# Designing an antibody Fv against glutaredoxin

The target was glutaredoxin: MDFPPNQGLDQEEVTEQVEETIADNDVVLFMKGTELMPQCGYSRRALGLISEHREDFETVDVLESLDEYRVALNEHSGWETIPQTYVDGEFVGGSDILAELEERGELAETLNSA

The starting Fv, numbered sequentially along each chain, was: VH: QVQLQQSGGGSVKPGGSLKLSCSASGFTVATSIMSWVRQTPEKRLEWVASMGVFDMEDYPDTVKGRFTISRDTVKNIVYLQMSSLRSEDTAMYYCVREHSPRFYWGQGTTVTVSS VL: DVLLTQTPLSLPVSLGEQASISCRSSQSLLDPNIFNGLEWYLQKPGQSPKLLIYKVSERFSGVPDRFSGSGSGTDFTLKISRVEAEDLGIYYCFQMFFLPPTFGGGTKLEIK

The predicted pose of the binder on its target:
């Protein structure tokens, strides 16, 4: 018996996890890397913007199944680009949209609209 | 209005230490991604430290082990502690807020390392 | 780390002429087909760097339309259609798509 297979999830598993995570959490950030160790500056920026206005939210590191997450997230948002933020089951945007909302003073309301 | 007011620079001999300060107003450093960027005499810009929302520190190899970023969330100040300074650390040091898509830069603080 | 290579290092121009600055990234900054994380900064004498262009081609608020950015993936260009005296200084390309953030080596725009 060889090494365990790639720790990434298959497409069906990712699709289910995305659906569950979006449905079960008020605010979700899909990002590259973890909240303690972001791997992309734009994932880090999104994390920082959300953290300024919420003490708690769900984060999902997509890197070990990146292609599968892109497909599953595209079904919800129409976008493959990471990061993606969801509030009350609805896609809000990537880091650039969060930054625009912050600049307009609308981000706190958006993140807490639930 | 976001403002970053820096202090703490100066001249020091090689092997010496300095602590730079960056006083922030208009936002809270505790919930921001804060960085230090230096500009060498040759006008190269080099990132030298960052601190994320959850206090994760990150440094390039050129300064790792010699520089430490920290913050005082009560006073709303970000620090750069520099030790074992070398002549190549001579630069203008900028405190930077990365929390928005647009960086906010402090006014810069000069550090000169020479015999 | 991502290396950003700017050319030229020094760009003498006459006022009113066009200037063009190239930036090449050691890794693609495109994710996936839409988002390009290349920015341009101008540092005027005695000032900190100021954002001109983000997302390759988006001008920051207050930046004149004589500035334009283009490119994708690894190759990017900043153009200034008619150089004015206020445009003089050092231009840097910048990326934060990969951590750590990195800057290009700089291009000094100066009068002939």
């Amino acid at each position: 018996m060889d090494f365990p297979p790639n720790q990434g999830l298959d497409q069906e598993e990712v699709t289910e996890q995305v659906e569950e995570t979006i449905a079960d959490n008020d605010v979700v950030l899909f990002m590259k890397g973890t909240e303690l160790m972001p791997q992309c500056g734009y994932s880090r920026r999104a994390l920082g913007l959300i953290s300024e206005h919420r003490e708690d939210f769900e984060t999902v590191d997509v890197l070990e199944s990146l292609d599968e997450y892109r497909v599953a997230l595209n079904e919800h948002s129409g976008w493959e680009t990471i990061p993606q933020t969801y509030v009350d089951g609805e896609f809000v945007g990537g880091s650039d949209i969060l930054a625009e909302l912050e600049e307009r003073g609308e981000l706190a309301e958006t993140l807490n609209s639930a | 209005q976001v403002q970053l007011q820096q202090s703490g620079g100066g001249s020091v001999k090689p092997g010496g230490s300095l602590k730079l300060s960056c006083s922030a107003s208009g936002f809270t450093v505790a919930t921001s991604i804060m960085s230090w960027v230096r500009q060498t005499p040759e006008k190269r810009l080099e990132w030298v430290a960052s601190m994320g929302v959850f206090d994760m520190e990150d440094y390039p190899d050129t300064v790792k082990g010699r520089f430490t970023i920290s913050r005082d969330t009560v006073k709303n100040i970000v620090y750069l502690q520099m030790s074992s300074l070398r002549s190549e650390d001579t630069a203008m040091y900028y405190c930077v807020r990365e929390h928005s898509p647009r960086f906010y830069w402090g006014q810069g603080t000069t550090v000169t390392v020479s015999s | 780390d991502v290396l950003l290579t700017q050319t030229p290092l020094s760009l003498p121009v006459s006022l009113g002429e066009q200037a063009s600055i190239s930036c090449r990234s050691s890794q693609s900054l495109l994710d996936p087909n839409i988002f390009n994380g290349l920015e341009w900064y101008l540092q005027k004498p005695g000032q900190s760097p100021k954002l001109l262009i983000y997302k390759v081609s988006e001008r920051f608020s207050g930046v004149p339309d004589r500035f334009s950015g283009s490119g994708s993936g690894t190759d990017f260009t900043l153009k200034i259609s008619r150089v004015e005296a206020e445009d003089l200084g050092i231009y840097y390309c910048f990326q934060m798509f990969f951590l750590p953030p990195t800057f290009g080596g700089g291009t000094k725009l100066e009068i002939k």

All structures and all effects of sequence changes were inferred from computational predictions, not measured.

## 1. Heavy Ser50→Ala, light Ile34→Leu and light Lys55→Ile

All told, this variant was predicted to bind much more weakly than the starting design. In CDR-L2, light Ile55 still touched target Asp96 but could not form the lysine's salt bridge. Light Leu34 lost the contact with target Trp79, while heavy position 50 only grazed target Arg44 with either residue. The lost charge pair was a plausible cause, though it was not tested alone.

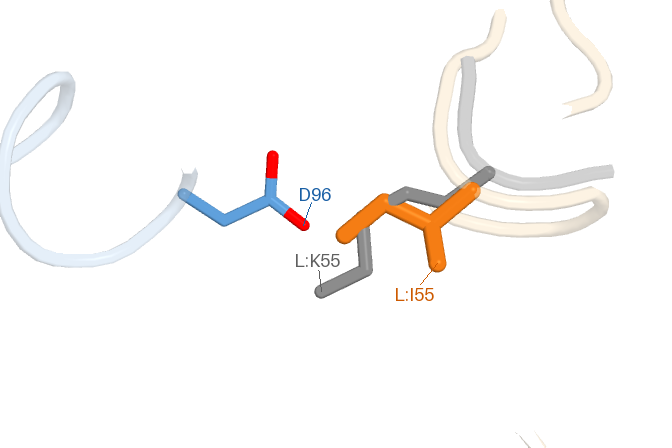
Light Lys55→Ile beside target Asp96, with the old side chain gray, the new one orange and target residues blue. These views use one predicted model apiece and draw its polar contacts as dashes; the description keeps to bonds found in a majority of the models.

## 2. Heavy Ser50→Thr, heavy Ser100→Pro and light Leu99→Asn

This variant's predicted binding fell short of the working design, still the starting sequence. Light Leu99 in CDR-L3 had rested against target Gln39, Cys40, Gly41 and Arg44; asparagine instead hydrogen-bonded to Arg44 and the Pro38 backbone. Heavy Pro100 met target Arg45 and Leu49, and heavy Thr50 made no stable contact. The new interactions may not have repaid the loss of leucine's broad nonpolar fit.

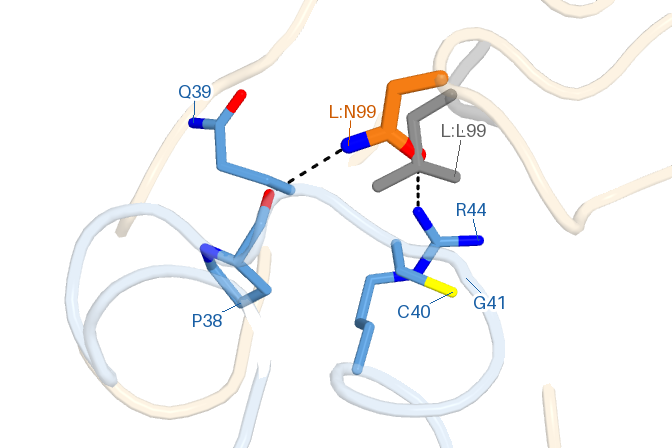
Light Leu99→Asn with target Pro38, Gln39, Cys40, Gly41 and Arg44.

## 3. Light Phe35→Val

Taken on its own, light Phe35→Val appeared to disfavor predicted binding. The CDR-L1 phenylalanine had lain against target Tyr42 and Thr81. Valine held neither contact, probably because its short, branched side chain lacked the reach.

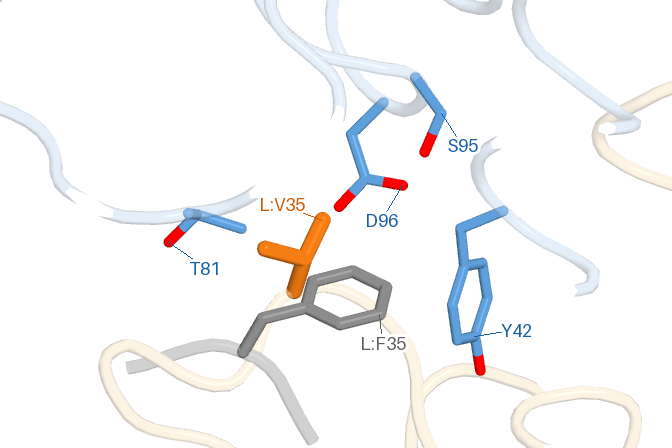
Light Phe35→Val near target Tyr42 and Thr81.

## 4. Heavy Met56→Ser

Where heavy Met56→Ser was made, predicted affinity climbed, and this variant became the working design. The CDR-H2 methionine had touched target Met37, whereas serine merely brushed Leu36. Elsewhere, heavy Val53 reached target Leu47, heavy Glu98 paired with target Arg45, and light Asp31 hydrogen-bonded to the backbone of target Ile82. Removing bulk may have let the Fv settle more favorably.

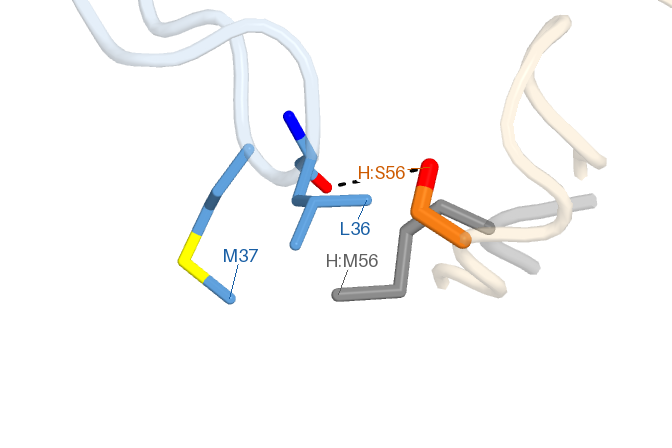
Heavy Met56→Ser beside target Leu36 and Met37.

## 5. Light Gly37→Asp and light Phe97→Leu

Once these replacements were made, the modelled interaction was severely undermined. Light Gly37 had hydrogen-bonded through its backbone to target Tyr42; aspartate touched the tyrosine without that bond. Light position 97 contacted Tyr42 with either side chain, but light Phe35 no longer did, and the new bonds to target Arg45 and Ile82 disappeared. A charged side chain in place of glycine may have disturbed CDR-L1.

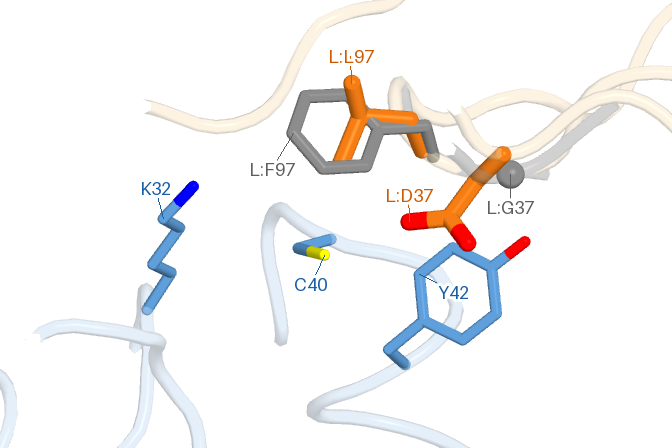
Light Phe97→Leu and Gly37→Asp with target Lys32, Cys40 and Tyr42.

## 6. Heavy Phe54→Ile and light Met96→Tyr

All told, this variant was expected to bind far more weakly. Heavy Ile54 kept target Glu35 but exchanged Leu47 for Leu36. Light Tyr96 retained the backbone hydrogen bond to target Gly41 and added a bond to Arg44, yet lost methionine's contact with Tyr42. Heavy Glu98 and Ser100 also released target Arg45. A rigid ring may have fitted this helix less well than flexible methionine, although either replacement could have been responsible.

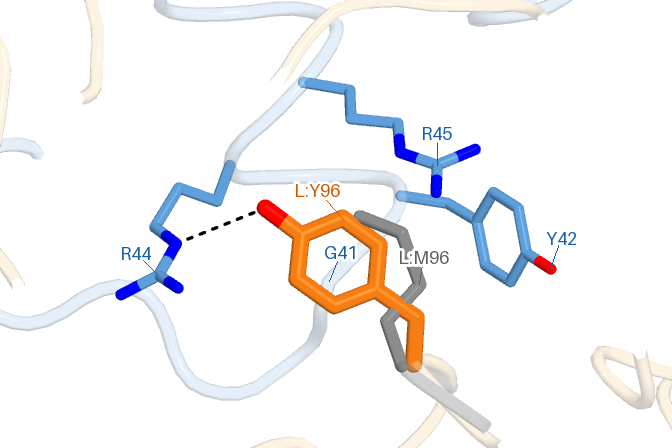
Light Met96→Tyr with target Gly41, Tyr42, Arg44 and Arg45.

## 7. Light Glu39→Leu

This variant's predicted binding fell far below the working design, and the complex could not be placed with confidence. Light Glu39 had only skimmed target Tyr42 and Arg45, so its contacts did not explain the size of the loss. It had formed a salt bridge with Arg45 in several earlier variants, suggesting that a negative charge suited this spot.

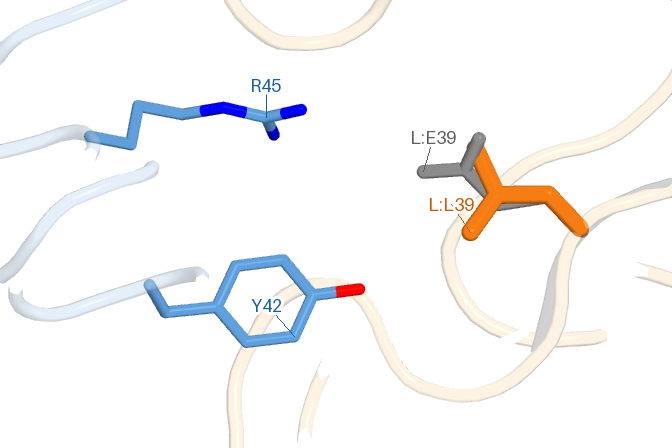
Light Glu39→Leu, laid onto the earlier design's pose, near target Tyr42 and Arg45.

## 8. Heavy Ser50→Ala, light Asp31→Tyr and light Pro32→Ile

Taken together, these replacements appeared to disfavor predicted binding strongly, and no reliable binding orientation emerged. Light Asp31 had formed salt bridges with target Lys32 and Arg70 and a hydrogen bond to the Ile82 backbone. Light Pro32 had leaned on Arg70, while heavy Ser50 contributed little contact. Neutral tyrosine could not balance two positive charges, a likely but unisolated cause.

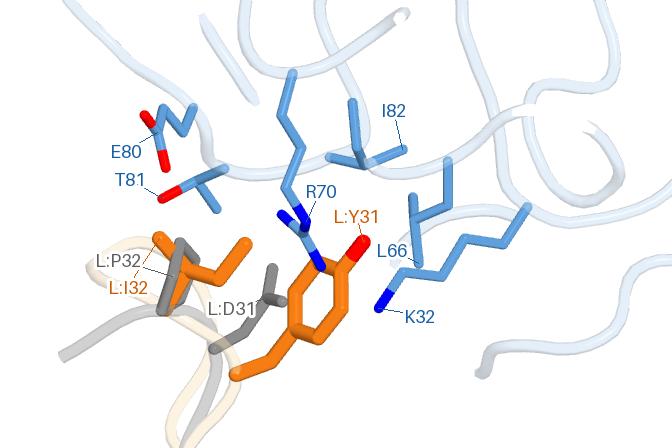
Light Asp31→Tyr and Pro32→Ile, laid onto the earlier design's pose, with target Lys32, Arg70, Glu80, Thr81 and Ile82.

## 9. Light Phe35→Leu

Where light Phe35→Leu was made, predicted affinity slipped. Like valine, leucine failed to hold target Tyr42 and Thr81. Hydrophobicity alone therefore seemed insufficient, and the site probably needed the length and flat face of the ring.

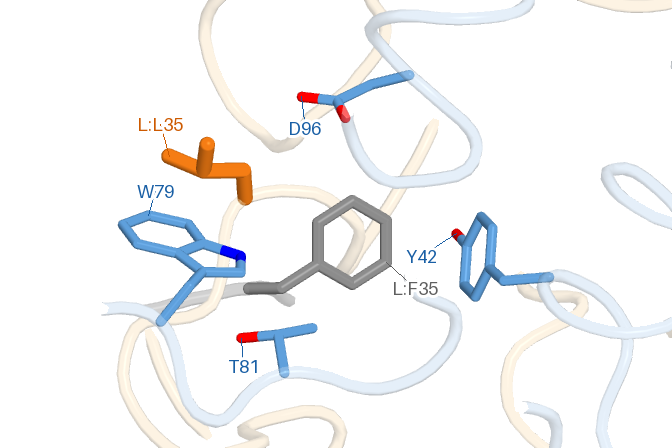
Light Phe35→Leu with target Tyr42, Trp79, Thr81 and Asp96.

## 10. Heavy Pro101→Arg and light Phe97→Leu

Once this pair was introduced, the modelled interaction was strengthened, and both replacements entered the working design. In CDR-H3, heavy Pro101 had hardly reached the target. Arginine lay against target Ala99 and formed salt bridges with Glu100 and Glu103, complementing an acidic helix. Light Leu97 preserved the contact with target Tyr42, and heavy Asp58 gained a salt bridge with target Arg44. The arginine was the likelier source of the gain, though it was not tested separately. Leucine's presence here also cast suspicion on light Asp37 in variant 5.

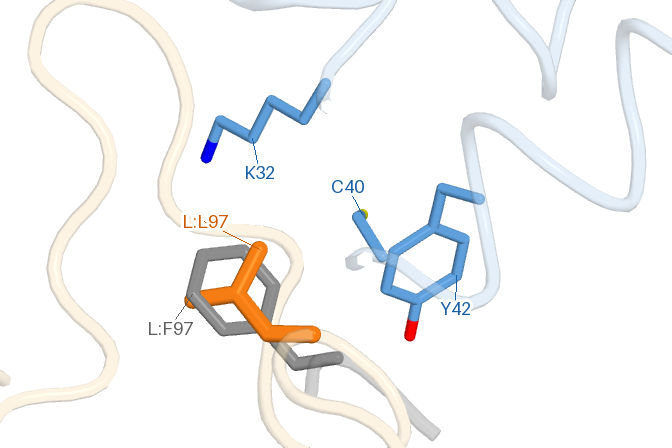
Light Phe97→Leu with target Lys32, Cys40 and Tyr42.

## 11. Light Asn33→Ile and light Gly37→Leu

All told, this variant was predicted to bind much more weakly, and the Fv shifted on the target. Light position 33 moved from near target Glu80 onto Tyr42 and Arg45, while position 37 moved from Tyr42 toward Arg44. Light Ile34, Lys55 and Leu97 lost target Trp79, Asp96 and Tyr42, respectively. Both variants replacing light Gly37 had now fared poorly, hinting that it left little room for a side chain, though neither changed it alone.

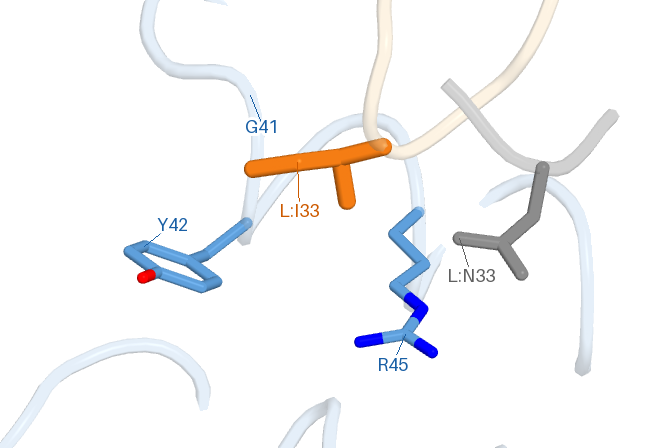
Light Asn33→Ile, with the old binder laid onto the new pose, near target Gly41, Tyr42 and Arg45.

## 12. Heavy Ser100→Gly, heavy Arg102→Leu and light Pro32→Gly

This variant's predicted binding outperformed the working design, and all three replacements were carried forward. Heavy Gly100 kept the backbone hydrogen bond to target Arg45 but gave up serine's bonds to Ala99 and Glu103. Heavy position 102 had no lasting contact before or after, and light Gly32 largely withdrew from target Arg70 and Glu80. Light Asp31 regained its bond to the target Ile82 backbone. The contacts did not readily explain the gain; the glycines may have eased loop strain.

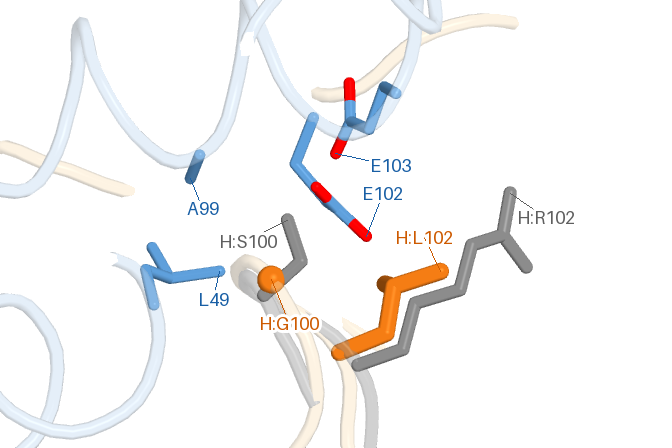
Heavy Ser100→Gly and Arg102→Leu with target Leu49, Ala99, Glu102 and Glu103.

## 13. Heavy His99→Tyr

Taken on its own, heavy His99→Tyr appeared neutral for predicted binding, and histidine was retained. Both rings touched and hydrogen-bonded to target Glu102. Tyrosine lost the bond to target Glu52, but heavy Thr31 gained one, perhaps compensating.

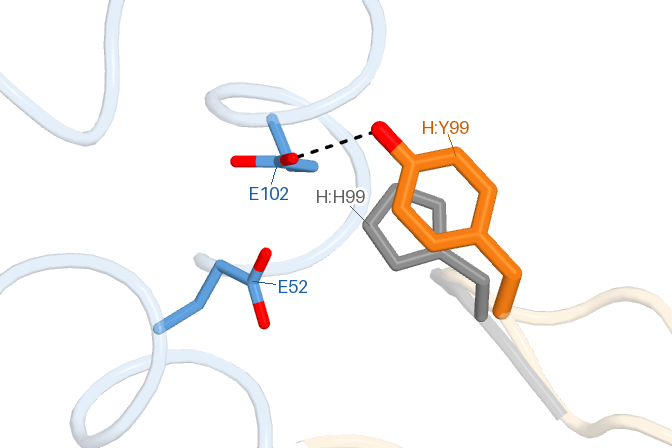
Heavy His99→Tyr with target Glu52 and Glu102.

## 14. Heavy Phe54→His

Where heavy Phe54→His was made, predicted affinity was preserved, and the working design stayed unchanged. Histidine kept the contacts with target Glu35 and Leu47, losing only Ser51. A smaller, more polar ring seemed adequate here.

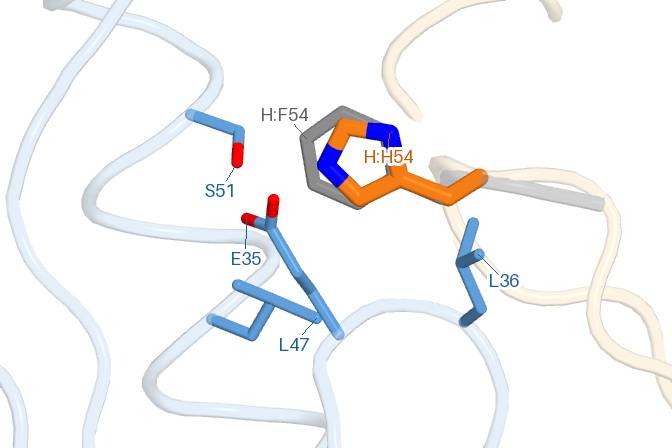
Heavy Phe54→His with target Glu35, Leu36, Leu47 and Ser51.

## The final design

Variant 12 was the best overall, with a confidently modelled interface and far stronger predicted binding than the start. It carried heavy Met56→Ser, Ser100→Gly, Pro101→Arg and Arg102→Leu, with light Pro32→Gly and Phe97→Leu.

Its sequence was: VH: QVQLQQSGGGSVKPGGSLKLSCSASGFTVATSIMSWVRQTPEKRLEWVASMGVFDSEDYPDTVKGRFTISRDTVKNIVYLQMSSLRSEDTAMYYCVREHGRLFYWGQGTTVTVSS VL: DVLLTQTPLSLPVSLGEQASISCRSSQSLLDGNIFNGLEWYLQKPGQSPKLLIYKVSERFSGVPDRFSGSGSGTDFTLKISRVEAEDLGIYYCFQMLFLPPTFGGGTKLEIK

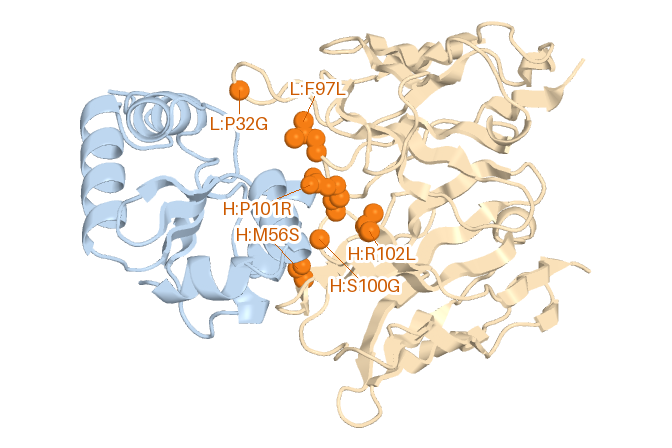
The final complex, with the target pale blue, the binder pale orange and side chains differing from the start shown as orange spheres.

## What the predictions favored

The predictions favored nonpolar cover over target Gln39 to Arg45, supplied by light Met96, Leu97 and Leu99, with an aromatic ring at light 35 against target Tyr42 and Thr81. Around this patch, they favored complementary charges. Light Asp31 met target Lys32 and Arg70, heavy Asp58 and Glu98 met target Arg44 and Arg45, and light Lys55 and heavy Arg101 met the acidic helix bearing target Asp96 and Glu103. Light Glu39, finally hydrogen-bonded to target Tyr42, mattered more than its sparse contacts implied. Small serine was preferred to methionine at heavy 56, while heavy 54 and 99 each accepted a second kind of ring.

The clearest replacements to avoid were smaller aliphatic residues at light 35 and leucine at light 39. Variants that removed the charge at light 31 or 55, added a side chain at light 37, or put tyrosine at light 96 or asparagine at light 99 were also disfavored, but that evidence came only from combined replacements.